Shaping a minibinder against a Morchella ricin B lectin domain

The target, from a Morchella ricin B lectin domain-containing protein: MSIAPGIVKIISVKHGGSLMNFLNERPLLSPPGMNANNNWHLIPNSESSYYISSFNPNGPTSDGPVMTIEPNRGQGTITEIVLRQIMDSDTQSWTMRAGPEGSHQICSVAVPYLCMGVGGPLPQGAPGMPVSAMHAEGGRSEMWWRFEYQARG

The starting binder, 94 residues long: LSDELIEKIEELEEDLREKIKDLYHELYDLEEEIDEVYDKIQRRYKRGEDVDDLVEEFDELFKEYDDTFDRAWDYYVEFYEELQELLEEDEKSQ

Backbone model:
């Protein structure tokens, strides 16, 4: 396992923005410099996979819902990522594939050819761009992410 | 928030919405095309048939999809920069 557990910001290599928890419903990619709801807890759930849990250091419980693909939503090559309570399901488990210059693809255990990328349905009026599990073929640069580990104090 | 600030924010949101309206339609159409080509690839592959032309089409469509998102991202960044300037101007007028 090449990625240490911990609290991270998840940064798009291509766009420079970070993933944010939007209303406990879905991740969005926020513009660079935005520092709200953008902490995530990488929690190992096997020797090679993780939950990616929304983390709120100031809340009554620190860990929130986890990044999840739902098999019956957006069937095909682009599937929405949503936030759900942990259900002990491979749809909530992610592997990290090493890439150039310390970057990673973040790929679904349930559907291994789908990896995290900027894409999917654009909700009207949302404060950022949607993030989805997308077909990894083609080596697209929006599918590379960096983890910025946060000091707890 | 003052009524004047709220009105200016709503103008920025409407401007963003107008700039990305056609991009939304293009992304939707591209996603349908990508899924259709992917289904064709799977059917031919299952039958042991050549898929090279379809794989090339799939890659070209995804590149167009990604390029369209690049344009949408630029509009979102511009929107956030303008919003931040508007909020800073309002704060200074106190």
């Amino acid at each position: 396992m090449s990625i240490a557990p911990g609290i991270v910001k998840i940064i798009s290599v291509k766009h420079g923005g970070s993933l944010m928890n939007f209303l406990n419903e879905r991740p969005l990619l926020s513009p660079p410099g935005m520092n709200a709801n953008n902490n995530w807890h990488l929690i190992p759930n096997s020797e090679s996979s993780y939950y990616i849990s929304s983390f709120n250091p100031n809340g009554p419980t620190s860990d929130g819902p986890v990044m999840t693909i739902e098999p019956n939503r957006g069937q095909g090559t682009i599937t929405e990522i949503v936030l759900r309570q942990i259900m002990d399901s491979d749809t909530q488990s992610w592997t990290m594939r090493a890439g150039p210059e310390g970057s990673h693809q973040i790929c679904s255990v349930a559907v291994p050819y789908l990896c995290m990328g900027v894409g999917g349905p654009l909700p009207q009026g949302a404060p950022g761009m949607p993030v989805s599990a997308m077909h990894a073929e083609g080596g697209r640069s929006e599918m590379w992410w960096r983890f910025e580990y946060q000091a707890r104090g | 928030l003052s009524d004047e600030l709220i009105e200016k924010i709503e103008e920025l949101e409407e401007d963003l919405r107008e700039k990305i309206k056609d991009l939304y339609h293009e992304l939707y159409d591209l996603e349908e095309e990508i899924d259709e080509v992917y289904d064709k690839i799977q059917r031919r592959y299952k039958r042991g048939e050549d898929v090279d032309d379809l794989v090339e089409e799939f890659d070209e469509l995804f590149k167009e999809y990604d390029d369209t998102f690049d344009r949408a991202w630029d509009y979102y960044v511009e929107f956030y920069e303008e919003l931040q300037e508007l909020l800073e101007e309002d704060e200074k007028s106190q």

The binder lays two helices across a site made mostly of loops. Its first helix meets target T77, I78, L122 and H135, while its second runs from target H135 and M134 across M129 to P31. Every structure and outcome here comes from prediction, with nothing measured in a lab. Each round makes substitutions in the best design so far, called the parent.

Round 1. D35G/Y38E changes the first helix, where D35 hydrogen-bonds to target T77, including its backbone, and Y38 rests on target T77 and H135. With this pair, predicted affinity falls sharply. No reliable pose emerges. Losing the hydrogen bonds, the aromatic ring or both could be responsible.

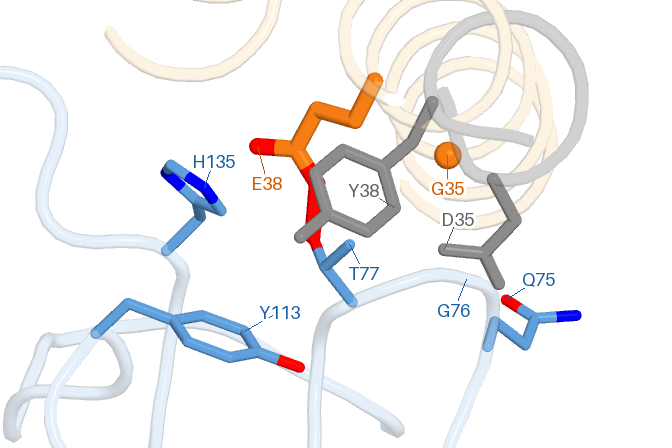
D35G/Y38E near target T77 and H135, with old side chains in gray, new ones in orange and target residues in blue. The close-ups each come from a single predicted structure, whose polar contacts are dashed; some don't hold up in repeat predictions, and the text doesn't count them.

Round 2. Y76T replaces a second-helix ring lying against target G128 and M129. Once it is introduced, the modelled interaction weakens greatly. The binder has no convincing placement, probably because threonine is too short to cover that loop.

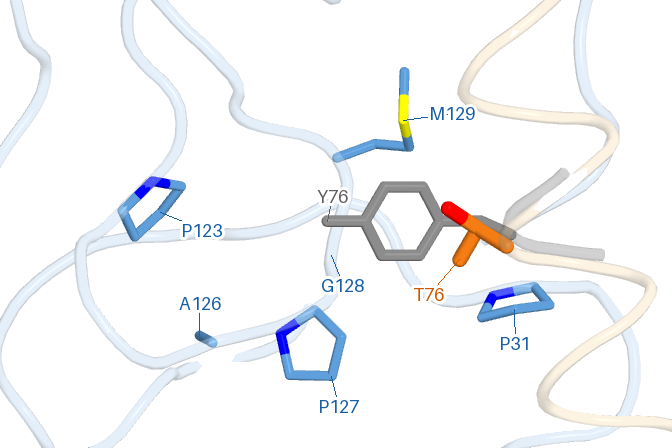
Y76T with target G128 and M129.

Round 3. E31D/F69Y shortens a glutamate touching target I78 and adds a hydroxyl to a ring nestled among target V118, G119, L122, M129 and P130. Adding these substitutions should make binding much weaker. The pose becomes uncertain. A hydroxyl may sit poorly in that greasy pocket, though the shorter acid could also be at fault.

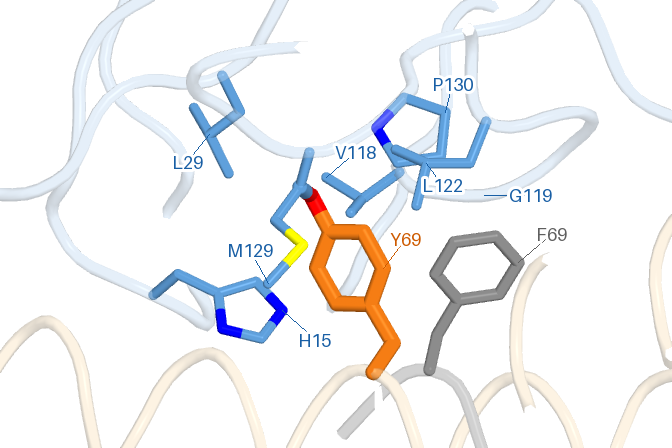
F69Y among target V118, L122, M129 and P130.

Round 4. E31I/F62Y alters two neighbors of target I78, with F62 also touching target T77 and M134. The predicted effect on binding is a severe impairment. With no trustworthy pose, the branched side chain at 31 and the hydroxyl at 62 both remain suspects.

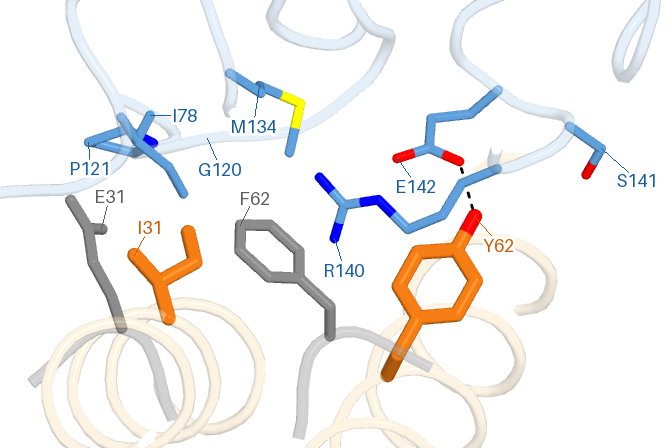
E31I/F62Y around target I78, M134 and R140.

Round 5. D66N/Y80R neutralizes an aspartate beside the like-charged target E142 and replaces a tyrosine that touches target P31 and hydrogen-bonds to the target's P127 backbone. Put simply, this binder is expected to stick far less tightly. It finds no dependable pose, and any relief of charge repulsion apparently fails to cover what is lost.

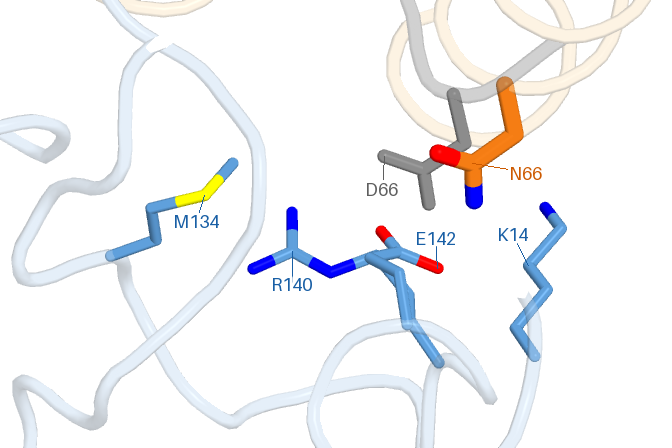
D66N laid onto the parent's pose, near target K14, R140 and E142.

Round 6. E31D/D70M trims the side chain against target I78 and removes an aspartate that forms a salt bridge with target K14. After these substitutions, computed affinity is much lower. The docking is unresolved. Methionine cannot pair with lysine, but E31D also appeared in round 3, so the bridge's worth remains unclear.

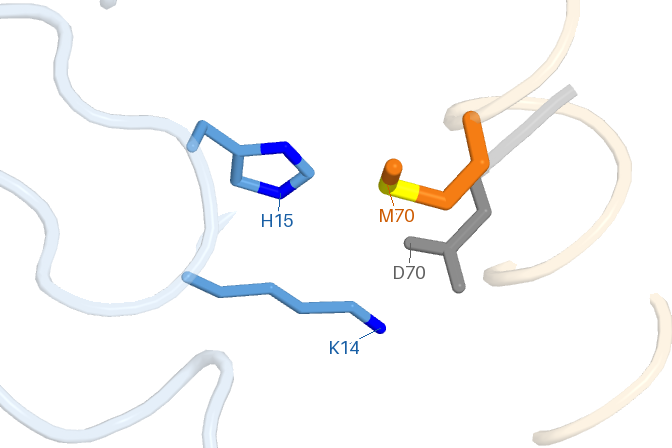
D70M beside target K14 and H15.

Round 7. D35Y/Y76T swaps out the hydrogen-bonding partner of target T77 and the ring over target G128 and M129. Modified this way, the binder suffers a steep fall in predicted affinity. No credible pose results. Y76T did as much alone, so we learn little about D35Y.

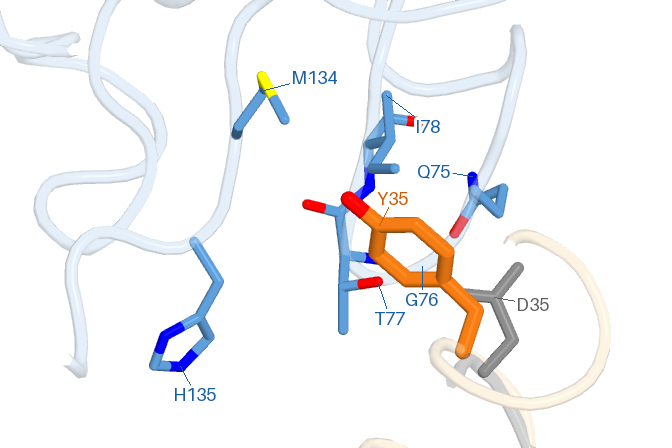
D35Y laid onto the parent's pose, near target G76, T77 and I78.

Round 8. E31R/D35I replaces the acids facing target I78 and T77, respectively. Once both are in, the computed interaction weakens drastically. The binder's position is again unsettled. Isoleucine cannot make aspartate's side-chain hydrogen bonds, a plausible cost, although arginine's bulk and reversed charge may matter too.

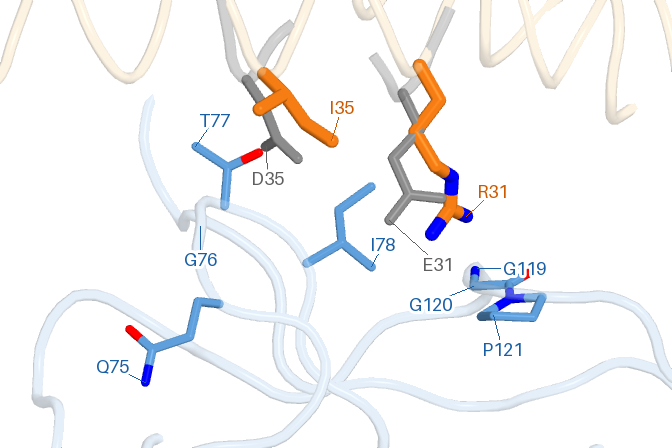
E31R/D35I laid onto the parent's pose, around target T77 and I78.

Round 9. F62W enlarges the second-helix ring that touches target T77, I78 and M134. Adding it should make binding tighter. Tryptophan gives up T77, keeps I78 and M134, and reaches target R140. Its broad face probably fills this space more fully, and such rings often pack well against arginine. This design becomes the parent.

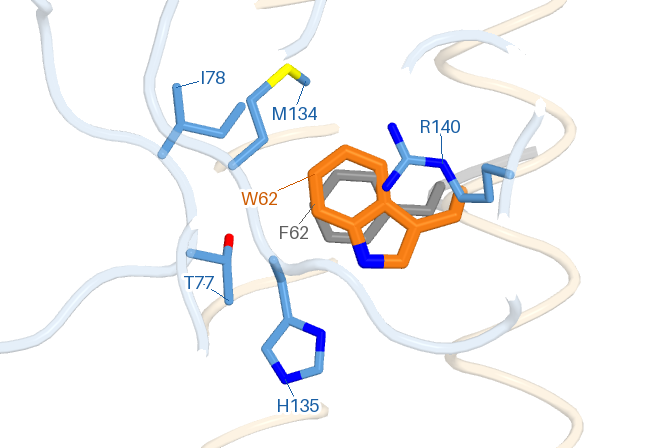
F62W with target I78, M134 and R140.

Round 10. F58L/D66T replaces a ring against target T77 and H135, and an aspartate that still sits near target E142 but now forms a salt bridge with target R140. The forecast for binding is a major impairment. L58 merely grazes target E137. T66 hydrogen-bonds to target E142, and binder Y38 to target H135 and E137, but these gains apparently cannot replace the lost packing and charge pair.

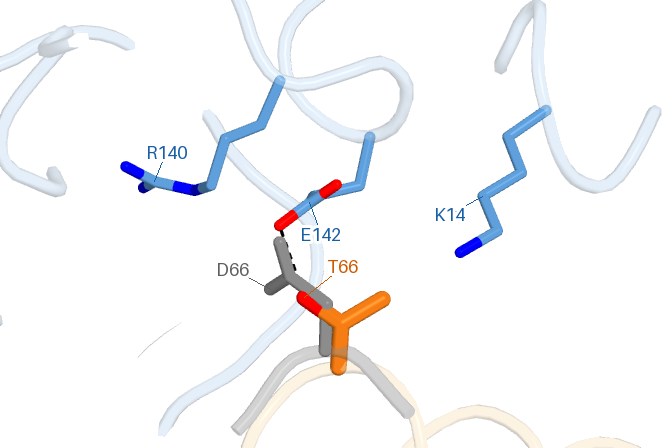
D66T near target R140 and E142.

Round 11. Y24R/Y38W exchanges two first-helix tyrosines, the first against target L122 and the second against target T77 and H135. In short, the binder is predicted to stick more tightly. R24 hydrogen-bonds to the target's L122 backbone, and binder L27, F69 and A72 pick up packing against that leucine. W38 keeps the old contacts and extends to target Y113. Either the backbone bond or the wider ring could explain the gain, and both carry forward in the new parent.

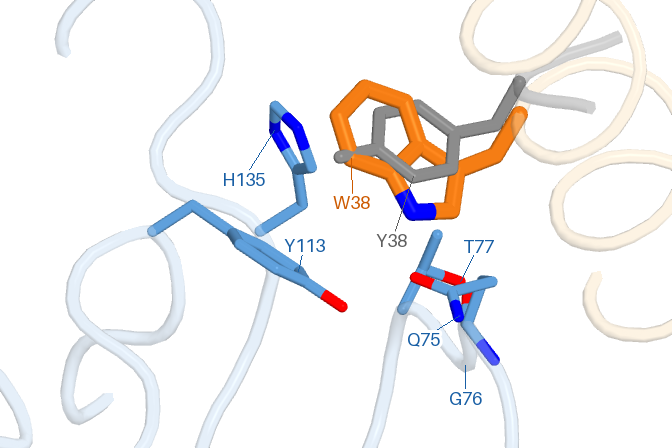
Y38W with target T77, Y113 and H135.

Round 12. E31Y/F69A puts a ring where glutamate meets target I78 and takes one out of the pocket around target V118, L122 and M129. Afterward, modelled affinity is far lower. Y31 still touches I78, whereas A69 only brushes M129. The emptied hydrophobic pocket is the likelier cause, though neither substitution is tested alone.

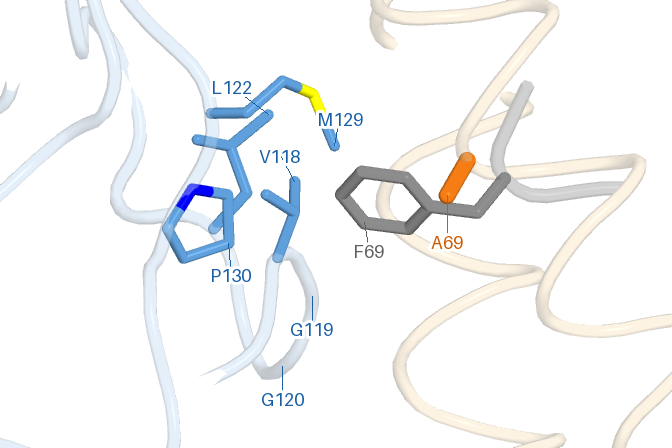
F69A among target V118, L122, M129 and P130.

Round 13. Y45P replaces a first-helix residue that has no lasting contact with the target. Through this change, predicted affinity holds about steady. Proline makes no steady contact either. It usually disrupts helices, but may be tolerated this near the helix's end and away from the site. The parent stays.

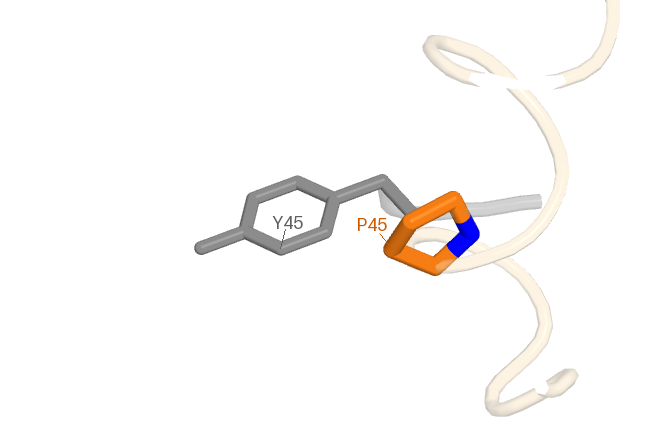
Y45P, with no target residue near enough to draw.

Round 14. Q42M/A72G changes a glutamine with no stable target contact and an alanine against target L122. Once the pair is introduced, the predicted interaction weakens. M42 remains uninvolved, and G72 just skims target M129, while binder I20 now meets L122. Losing alanine's methyl group, or loosening the helix with glycine, may account for the drop.

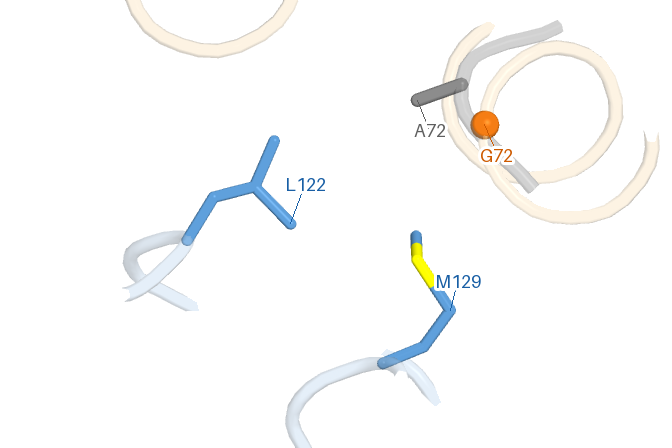
A72G near target L122 and M129.

Round 15. Y65K/Y80L replaces two second-helix tyrosines. Y65 touches target I78 and M134 and hydrogen-bonds to the target's G120 backbone, while Y80 lies on target P31. These substitutions should make binding weaker. L80 retains P31. K65 keeps I78 and forms a salt bridge with target E142, but loses M134 and G120, and target R140 switches partners from binder D66 to D59. The new charge pairs seem a poor trade for a ring that both packs and hydrogen-bonds.

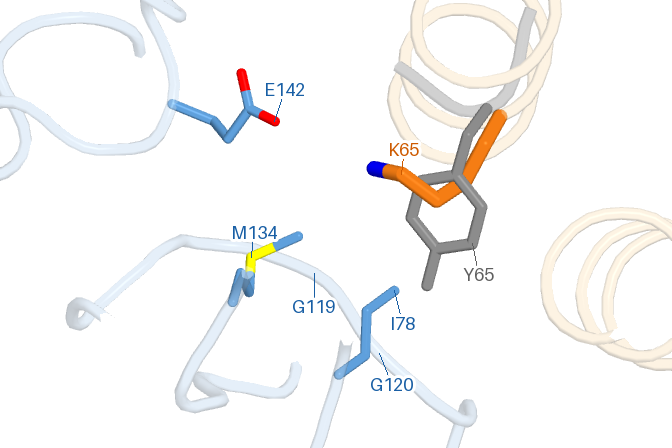
Y65K with target I78, G120, M134 and E142.

Round 16. R17E/G48S reverses a first-helix charge that barely reaches target Q124 and changes a binder loop glycine with no steady target contact. The computed verdict is a probable improvement in binding. Neither new residue gains a contact, but binder L16 and F79 now pack against target A126. The substituted residues' own contacts do not explain this result. Both join the parent.

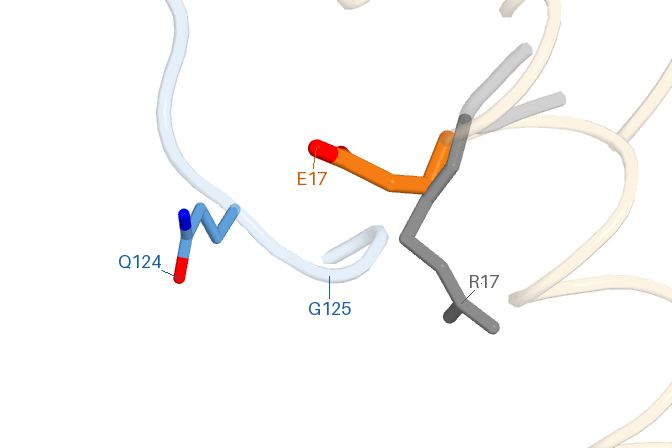
R17E near target Q124 and G125.

Round 17. L23P/F58Y puts proline in the middle of the first helix, where leucine grazes target L122, and adds a hydroxyl to the ring against target T77 and H135. Simply put, the binder is expected to stick less tightly. P23 still grazes L122, and Y58 keeps its packing while hydrogen-bonding to H135. Binder L16, Y76 and F79 all lose target A126. Helix strain is conceivable, but the pair alone cannot establish it.

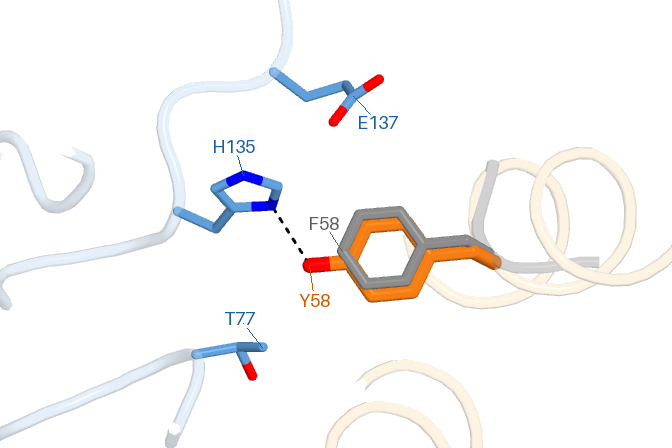
F58Y with target T77, H135 and E137.

Round 18. F58Y is now made by itself, at the same ring against target T77 and H135. After it, predicted affinity is lower. The H135 hydrogen bond reappears, and binder Y76 again bonds to the backbone of target P127 and G128. However, binder L16 and Y76 lose target A126, and binder W38 loses target Y113. The hydroxyl seems to shift the fit at the expense of packing, so a loss needs no proline.

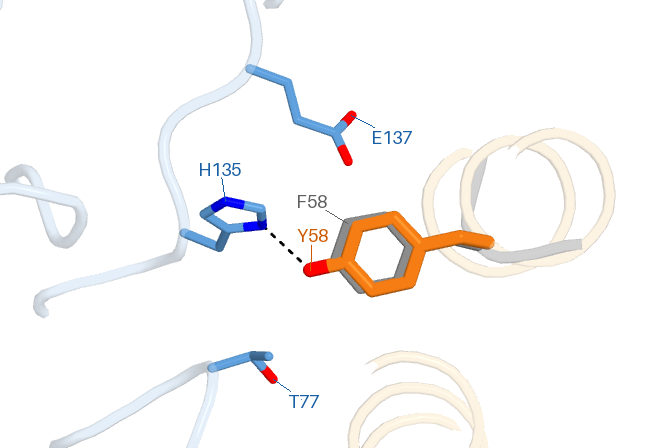
F58Y alone, beside target T77, H135 and E137.

The best design comes from round 16 and carries R17E/Y24R/Y38W/G48S/F62W. It is predicted to bind far better than the start, with a confidently modelled interface.

Its sequence: LSDELIEKIEELEEDLEEKIKDLRHELYDLEEEIDEVWDKIQRRYKRSEDVDDLVEEFDELWKEYDDTFDRAWDYYVEFYEELQELLEEDEKSQ

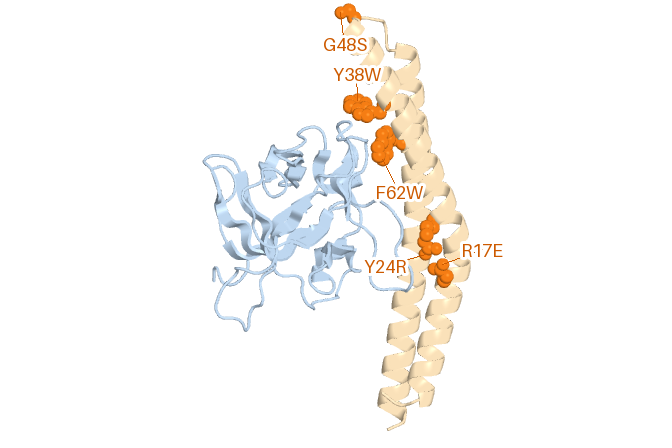
The final complex, with the target in pale blue, the binder in pale orange and side chains that differ from the start as orange spheres.

The predictions favor broad aromatic coverage of this target. Binder position 62 prefers tryptophan, against target I78, M134 and R140, and position 76 wants a ring over target G128 and M129. Phenylalanine does best at 58, beside target T77 and H135, and at 69, in the hydrophobic pocket around target V118 and L122. Binder W38 and R24 help as a pair. Binder W73 spans target H15, L29, P31 and M129, though it is never varied.

The favored design also keeps its polar anchors: binder D35 and Y65 bond to target T77 and G120, and binder D66 and D70 pair with target R140 and K14. Binder E31, A72 and Y80 stay too. All of these were changed only alongside other residues, so their individual worth is uncertain. The computed results argue against shrinking interface rings, adding a hydroxyl at 58, or giving up established packing for a new hydrogen bond or salt bridge.